# Fitting a minibinder to bacterial uridine kinase

The binder covers a surface of bacterial uridine kinase made of exposed strands, with a helix and a loop alongside. Aromatic and aliphatic side chains lie there among charged and polar ones.

Target sequence: MTSFEALVSKIERIAKNKPHIIIGITGFGGSGKSHITNRLRDHFGINDNQIVRIDNLYGPNPKGPSIFDQSDWNLIEHILENSSAGKRIRYQGKDHKGKVLYFDEDLPKIVIFEGIRLLQPKFSQYFDISVWIDCPQDFAIERAKARDRSQGEDEETVGGWDTDWGPKDKKYFDTYRPDQLANFIYKDYQ

Starting binder, 66 residues: MARRRNRRFTAEDLREIARLFDELGGDLLATHRAMEDRLGEDELMRAFRAFFRHLDNGEPFTLPPR

In silico complex, binder last:
């Protein structure tokens, strides 16, 4: 049984017991967070705008030195609180270019949050299922570089995986041990 | 009308956002665009976040303390 099949089975079991369940999916940059999320979306028939993607929630100072500066964690917590309370998915997001995004959707039965840094002790109570993608960081970084090159990024930008994003991912991992917080380890990273 | 880039939003701004939201059929992006000349971009984003708290919780619009 693949990790995907096991995750689907766990989702189905837990969803029977609650009107809404909340799933958090995280991993190193390049580990396949979006791919796994999109497979779940398609399997369960979830509207893409009903998925809360951390990459649509850029913070006010995203290039700051903290591992938490890229994203708006106060807003993310608010969205988690609303989802836990059964309220609509309604928020104002921002992408990496600063473009304003609006989301206003019915709360689905299966609420997926996907992105970096998502597993933290203070958010553990929100997730019915918390997924860590068990992908070696070196493999994830090479995949992220390949993806960025295929999208037309220059080598200075691609080098940011070695000098900025990768080190921040490792600092997050070493500090918070999301692999120990997760209640599901996704092992099929290829 | 003069644009005030550093002006803080007020309860009146929230009431205008609410009025435009209703007039524009609940279209958040259209409402945002209609307000762009009234507030600087960062302040307008903050005003919309306050407006969402009203929509989510039914809270009345009040002038924030200074």
């Amino acid at each position: 049984m693949t990790s995907f099949e096991a995750l689907v089975s766990k989702i189905e079991r837990i969803a029977k017991n609650k009107p809404h369940i909340i799933i958090g999916i995280t991993g190193f940059g390049g580990s396949g967070k979006s791919h796994i999320t999109n497979r779940l979306r398609d399997h369960f028939g979830i509207n893409d705008n009903q998925i809360v993607r951390i990459d649509n929630l850029y913070g006010p100072n995203p290039k700051g030195p903290s591992i938490f500066d890229q994203s708006d964690w106060n807003l993310i917590e608010h969205i988690l609180e609303n989802s836990s309370a059964g309220k609509r998915i309604r928020y104002q997001g921002k992408d990496h270019k600063g473009k304003v995004l609006y989301f206003d959707e019915d709360l689905p039965k299966i609420v997926i949050f996907e992105g970096i840094r998502l597993l933290q002790p203070k958010f553990s109570q929100y997730f019915d299922i918390s997924v860590w993608i068990d992908c070696p960081q070196d493999f994830a970084i090479e995949r992220a570089k390949a993806r960025d090159r295929s999208q037309g990024e220059d080598e200075e930008t691609v080098g940011g995986w070695d000098t900025d994003w990768g080190p921040k991912d490792k600092k997050y991992f070493d500090t918070y041990r999301p692999d120990q917080l997760a209640n599901f380890i996704y092992k099929d990273y290829q | 009308m003069a644009r005030r880039r550093n002006r803080r939003f007020t309860a009146e701004d929230l009431r205008e956002i609410a009025r435009l939201f209703d007039e524009l059929g609940g279209d958040l992006l259209a409402t945002h665009r209609a307000m762009e000349d009234r507030l600087g971009e960062d302040e307008l984003m903050r005003a919309f976040r306050a407006f969402f708290r009203h929509l989510d919780n039914g809270e009345p619009f009040t002038l924030p303390p200074r």

All structures and outcomes here are computed rather than measured, so real binding may differ.

Initially, the binder's second helix lays Leu28, Leu29 and His32 against target Tyr102. Its third helix places Met45, Phe48, Phe52 and Leu55 on the strands, with polar contacts around them. Each mutant is built from the best design so far and compared with it, and only improvements carry forward.

## Mutant 1

Problem: If I introduce p.Leu28Val and p.Phe52Thr, does predicted binding go down?

Solution: Yes, it drops. Binder Leu28 originally rests against target Tyr102 and Asp104, and binder Phe52 against target Arg90, Tyr91, Gln92 and Tyr102. The mutant cannot be placed reliably. Both replacements are smaller and suit helices less well, so either could be responsible.

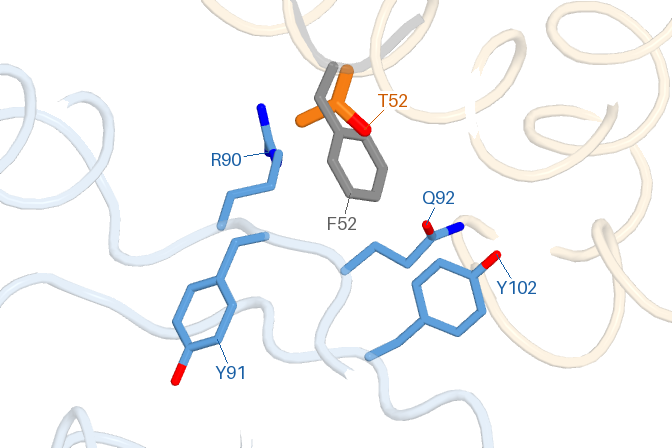
p.Phe52Thr overlaid on the earlier pose, with the old side chain gray, the new orange, and target Arg90, Tyr91, Gln92 and Tyr102 blue. Throughout, dashed lines are the polar contacts of just the one model drawn; the discussion ignores those that don't recur across predictions.

## Mutant 2

Problem: True or false: the p.Arg49Ala mutant would outperform the best design so far.

Solution: False, it is predicted to underperform. Alanine cannot keep the salt bridge from binder Arg49, in helix 3, to target Asp72. That loss may explain why the binder's placement becomes uncertain.

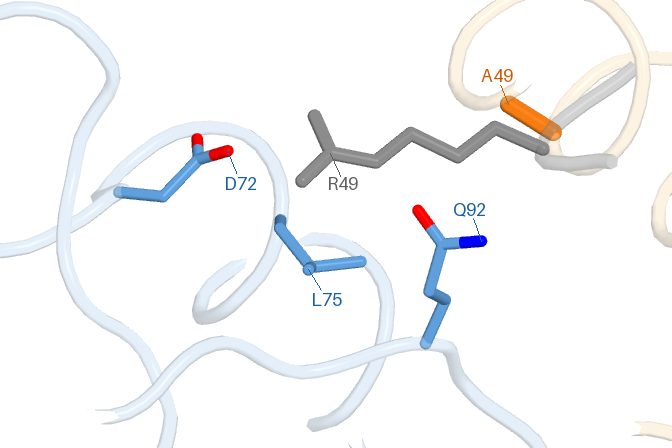
p.Arg49Ala beside target Asp72, Leu75 and Gln92.

## Mutant 3

Problem: Suppose p.Phe21Tyr and p.Leu29Asn are introduced. What happens to binding?

Solution: It is expected to improve, and both mutations carry forward. Binder Asn29 still rests on target Tyr102 and adds a hydrogen bond to its backbone, which leucine's side chain cannot make. In helix 1, Tyr21 grazes target Asp104, whereas phenylalanine has no lasting contact. Either mutation may help, although the target Asp72 salt bridge and Asn82 hydrogen bond disappear.

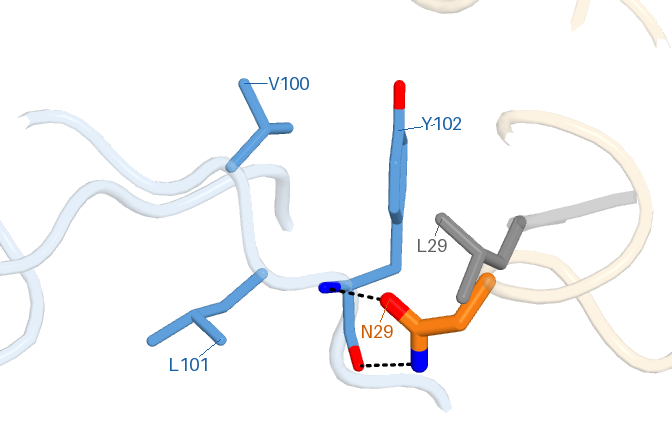
p.Leu29Asn beside target Val100, Leu101 and Tyr102.

## Mutant 4

Problem: If I introduce p.Leu28Ala and p.Asn29Met, does binding go down?

Solution: No, predicted binding goes up, and both are kept. Binder Ala28 retains target Tyr102 but releases Asp104, perhaps making room for the new hydrogen bond between that aspartate and binder Tyr21. At position 29, methionine trades the backbone hydrogen bond for nonpolar contact spanning target Val100 and Tyr102. Binder Asp56 also regains its bond to target Asn82.

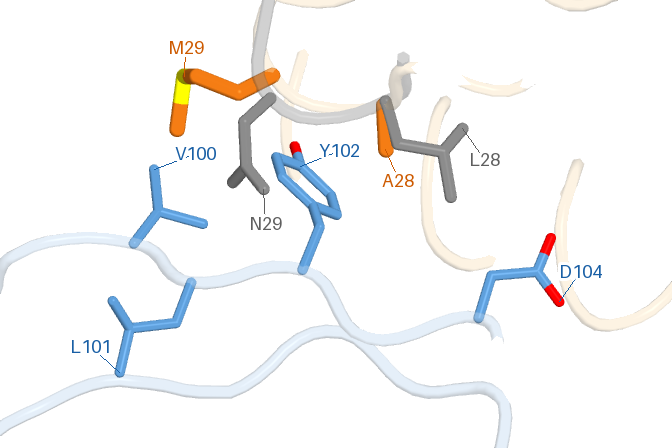
p.Asn29Met and p.Leu28Ala with target Val100, Leu101, Tyr102 and Asp104.

## Mutant 5

Problem: True or false: adding p.Asn6Ser and p.Phe52Met would beat the best design so far.

Solution: False, predicted binding is far weaker. No dependable binding arrangement emerges. Binder Asn6 sits in a loop without lasting target contact, so the likelier cause is losing the flat Phe52 ring that lies against target Arg90, Tyr91 and Tyr102.

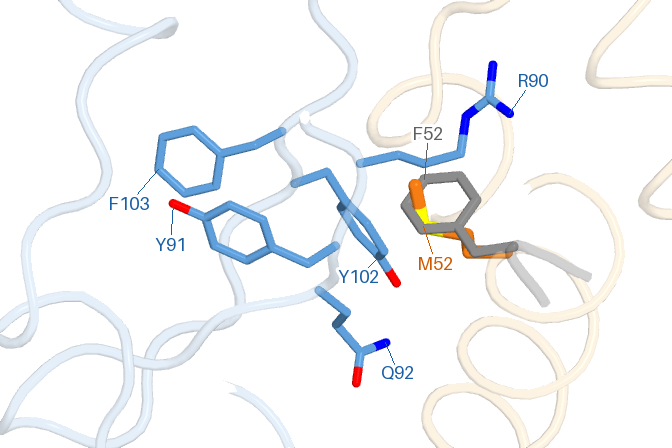
p.Phe52Met among target Arg90, Tyr91 and Tyr102.

## Mutant 6

Problem: Suppose the binder receives p.Ala28Tyr and p.Phe52Tyr. How does binding respond?

Solution: It is predicted to weaken greatly. Both original residues touch target Tyr102, and the mutant has no clear placement. A bulky ring at 28 or an added hydroxyl at 52 might crowd this patch.

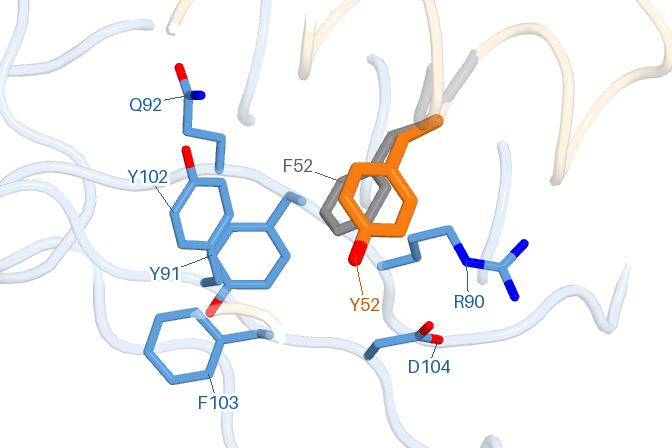
p.Phe52Tyr overlaid on the earlier pose, near target Arg90, Tyr91 and Tyr102.

## Mutant 7

Problem: If I introduce p.Phe52Ile alone, does binding go down?

Solution: Yes, predicted binding drops sharply. This change alone leaves the binder's position unresolved. Isoleucine is hydrophobic too, so the surface formed by target Arg90, Tyr91 and Tyr102 seems to need phenylalanine's flat shape as well as its nonpolar character.

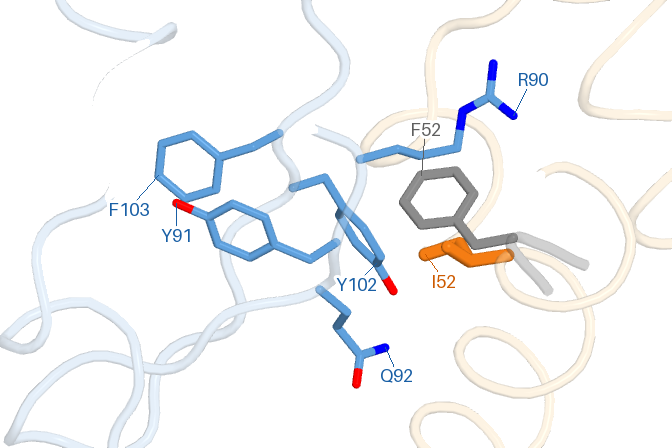
p.Phe52Ile facing target Arg90, Tyr91 and Tyr102.

## Mutant 8

Problem: True or false: combining p.Ala28Leu, p.Met45Leu and p.Phe52Trp would improve on the best design so far.

Solution: False, it is expected to fall far short. No trustworthy complex emerges. Enlarging binder positions 28 and 52 could crowd target Tyr102, while branched leucine may fit target Gln92 and Val100 less well than flexible Met45. These effects cannot be separated here.

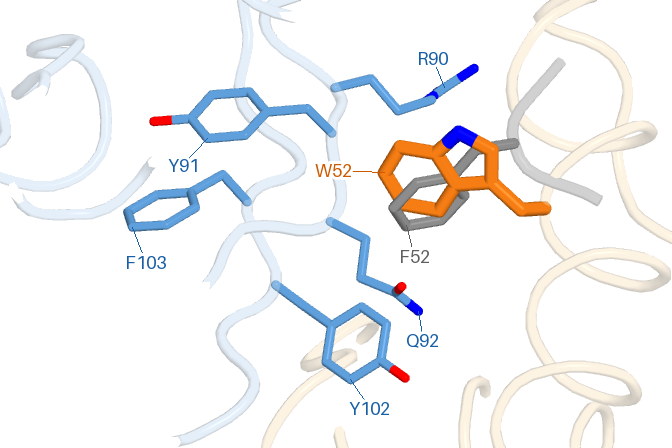
p.Phe52Trp with target Arg90, Tyr91 and Tyr102.

## Mutant 9

Problem: Suppose p.Met45His is introduced. What happens to binding?

Solution: Modelled binding becomes much weaker. Histidine preserves the backbone hydrogen bond with target Gln92 and the contact with Val100, but no longer nestles against Gln92. Binder Met29 also loses target Val100. A rigid polar ring probably follows this surface less closely than methionine does.

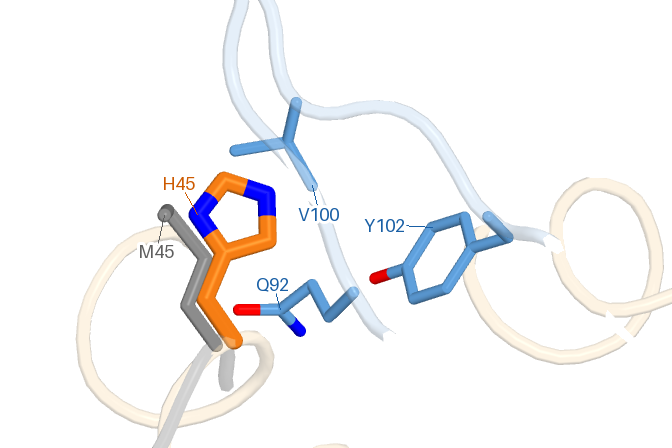
p.Met45His beside target Gln92, Val100 and Tyr102.

## Mutant 10

Problem: If I make p.Met29Ala and p.Phe52Tyr, does binding fall?

Solution: Yes, it is predicted to fall steeply. The binder's placement is again uncertain. Alanine shortens a side chain covering target Val100 and Tyr102, while tyrosine adds a hydroxyl that may be costly to bury. Both mutants containing Tyr52 fare badly, but neither isolates it.

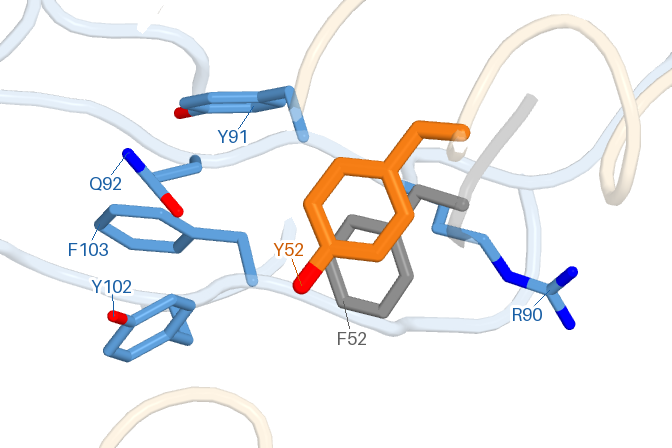
p.Phe52Tyr among target Arg90, Tyr91 and Tyr102.

## Mutant 11

Problem: True or false: the p.Asn57Asp mutant would outperform the best design so far.

Solution: True, it is predicted to bind better, and the mutation stays. This helix 3 position only brushes target Lys87 before and after. The contacts therefore do not explain the gain, though attraction between the new negative charge and the lysine is plausible.

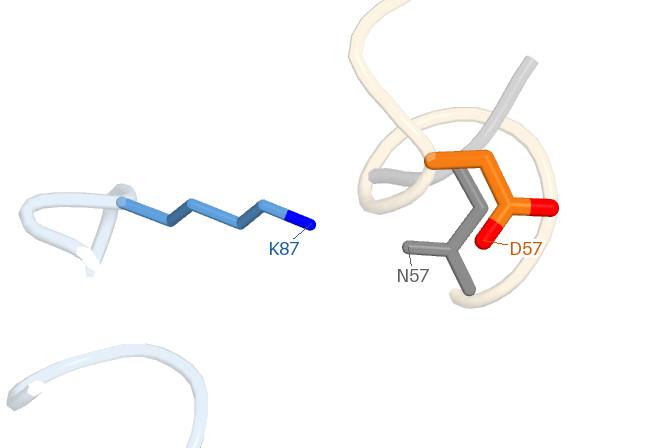
p.Asn57Asp near target Lys87.

## Mutant 12

Problem: Suppose p.Phe48Met and p.Asp57Gln are introduced. How does binding change?

Solution: It is expected to weaken. Binder Met48 still meets target Tyr102, but without an aromatic ring, and neutral Gln57 loses the light contact with target Lys87. Either change could account for the decline.

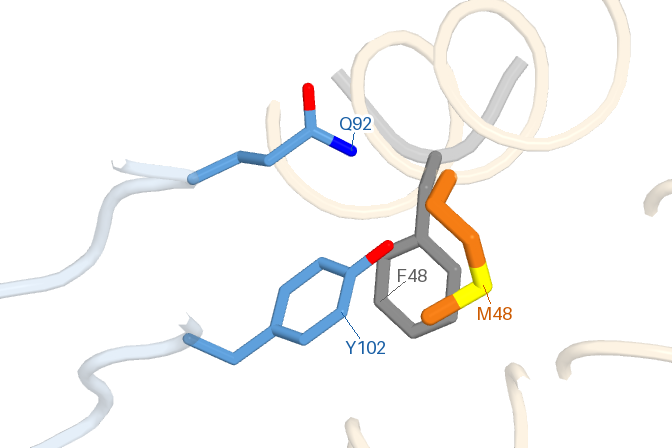
p.Phe48Met beside target Gln92 and Tyr102.

## Mutant 13

Problem: If I introduce p.Gly26Arg, p.Thr31Val and p.Arg49Ala, does binding go down?

Solution: No, computed binding goes up, and all three carry forward. Unlike glycine, Arg26 reaches from a binder loop to form a salt bridge with target Asp104, although it nears the target's positive Arg88 and Arg90. Position 31 in helix 2 has no persistent target contact either way. Binder Ala49 skims target Gln92 and gives up the Asp72 salt bridge, which is present again in the preceding design.

Elsewhere, binder Glu41 and Asp42 gain salt bridges to target Lys94, while hydrogen bonds to target Gln92 and His78 are lost. Since p.Arg49Ala alone hurts the starting design, its cost may be offset here or depend on context.

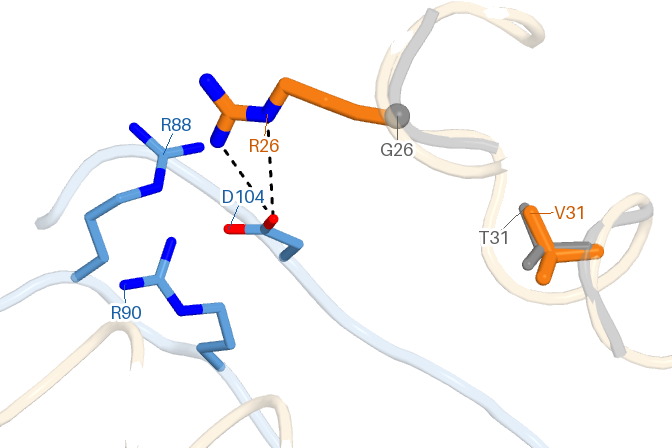
p.Gly26Arg and p.Thr31Val with target Arg88, Arg90 and Asp104.

## Mutant 14

Problem: True or false: p.Phe48Tyr with p.Arg53Pro would beat the best design so far.

Solution: False, predicted binding is far poorer. Beforehand, binder Phe48 touches target Tyr102, and binder Arg53 lies against and hydrogen-bonds to target His78. The mutant has no reliable placement. Proline may distort helix 3, though the added hydroxyl at 48 could also contribute.

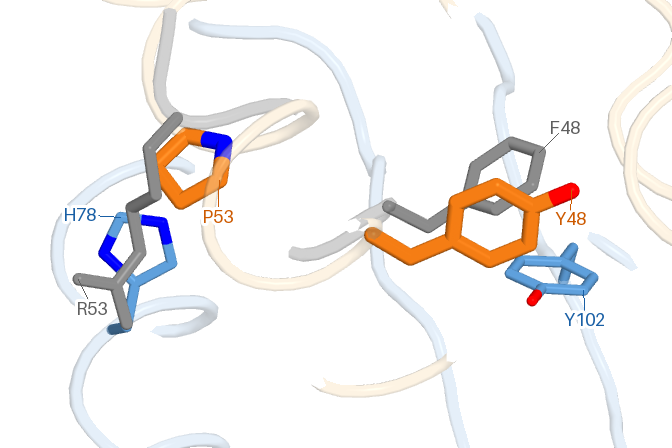
p.Phe48Tyr and p.Arg53Pro overlaid on the earlier pose, with target His78 and Tyr102.

## Mutant 15

Problem: Suppose the binder takes on p.Ala28Ile and p.Asp56Glu. What happens to binding?

Solution: It is expected to weaken severely. The complex becomes ill defined. Isoleucine may crowd target Tyr102. Glutamate keeps the charge of binder Asp56, but its extra length could upset the hydrogen bond to target Asn82 and salt bridge with Arg90.

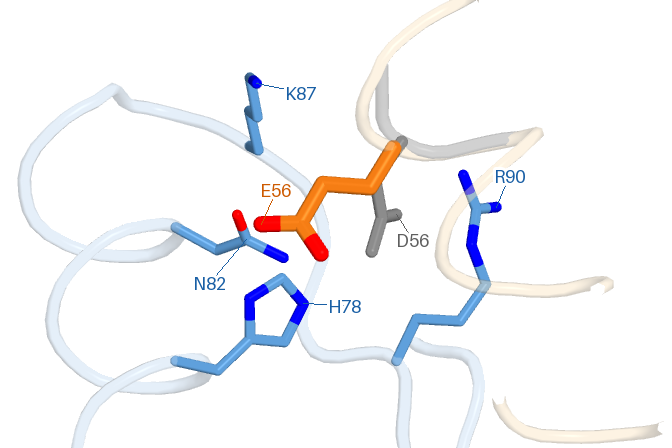
p.Asp56Glu overlaid on the earlier pose, near target His78, Asn82, Lys87 and Arg90.

## Mutant 16

Problem: If I introduce p.Ala28Gln and p.Arg53His, does binding decline?

Solution: Yes, modelled binding declines steeply. No convincing arrangement is found. Glutamine adds polar bulk beside target Tyr102, and histidine may be too short to reproduce arginine's bond to target His78. Either could matter.

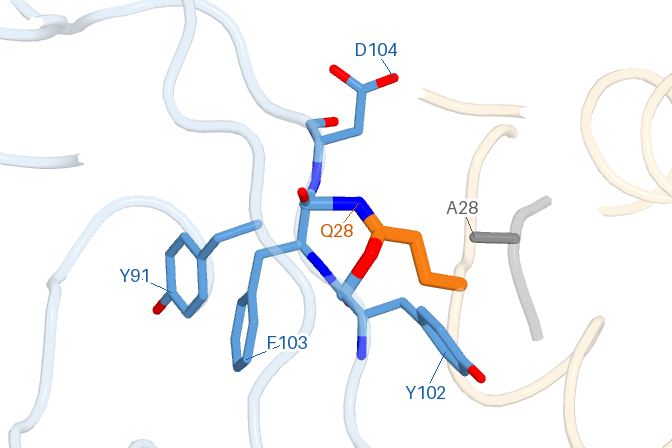
p.Ala28Gln with target Tyr91, Tyr102, Phe103 and Asp104.

## Mutant 17

Problem: True or false: p.Ala28Leu alone would outperform the best design so far.

Solution: False, it is predicted to do far worse. The restored leucine touches target Asp104 as well as Tyr102, but the salt bridges from binder Arg26 to target Asp104 and binder Glu41 to target Lys94 vanish. Extra bulk here seems to cost more useful contacts elsewhere.

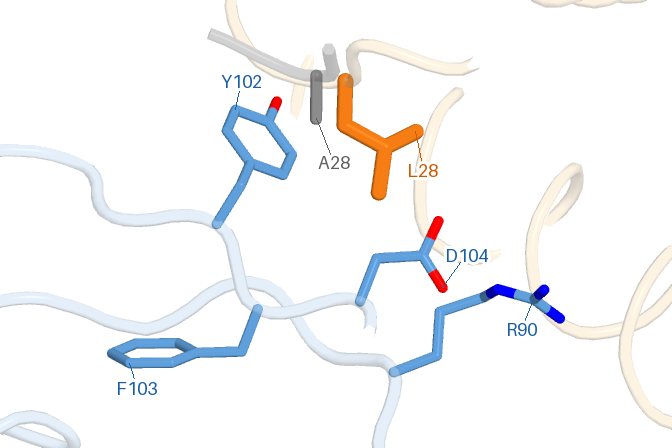
p.Ala28Leu beside target Arg90, Tyr102 and Asp104.

## Mutant 18

Problem: Suppose p.Arg26His is introduced. What happens to binding?

Solution: Little change is predicted, so Arg26 stays. Histidine makes no lasting target contact, giving up both the salt bridge with target Asp104 and the closeness to Arg88 and Arg90. Lost attraction and relieved repulsion may roughly cancel.

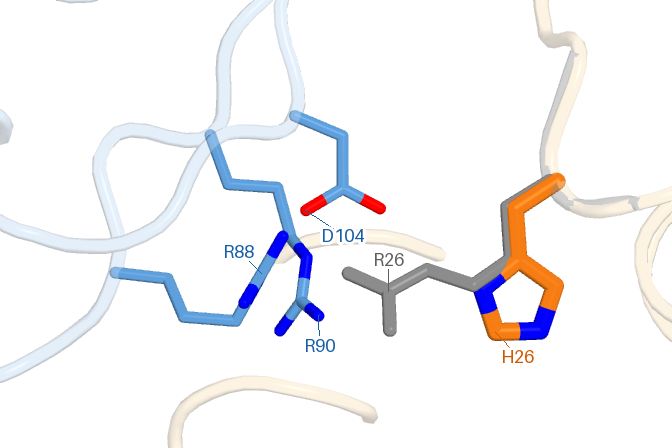
p.Arg26His near target Arg88, Arg90 and Asp104.

## What this target wants from a binder

The overall best is mutant 13, predicted to bind far better than the start, with a confidently modelled interface. It carries p.Phe21Tyr, p.Gly26Arg, p.Leu28Ala, p.Leu29Met, p.Thr31Val, p.Arg49Ala and p.Asn57Asp.

Final sequence: MARRRNRRFTAEDLREIARLYDELGRDAMAVHRAMEDRLGEDELMRAFAAFFRHLDDGEPFTLPPR

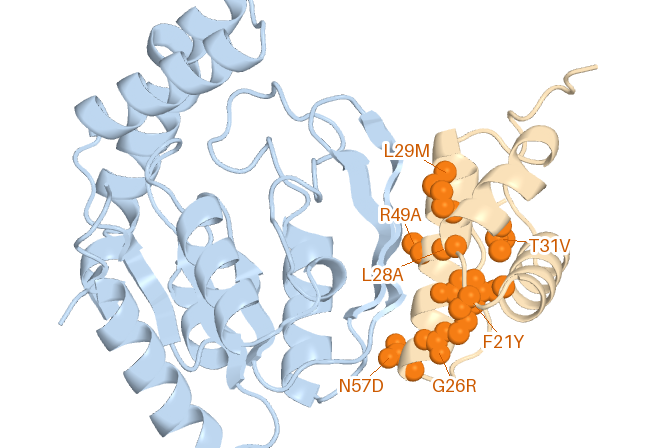
The final complex, with the target pale blue, the binder pale orange and side chains that differ from the start as orange spheres.

The predictions favor a close fit around target Tyr102, supplied by binder Ala28, Met29, His32, Phe48 and Phe52. Single mutations most clearly support phenylalanine at 52, small alanine at 28 and flexible methionine at 45, which lies over target Gln92 and Val100.

Around this core, the favored design has complementary polar groups. Binder Tyr21 hydrogen-bonds to target Asp104, and binder Arg53 to target His78. The binder's acidic residues meet the target's positive ones: Glu41 and Asp42 pair with Lys94, Asp56 with Arg90, and Asp57 with Lys87. Binder position 26, facing mixed charges, accepts arginine or histidine about equally.

The predictions argue against replacing Phe52, enlarging Ala28 or putting histidine at 45. They also suggest avoiding proline within helix 3 and a longer acid at 56, though those warnings rest on combined mutations.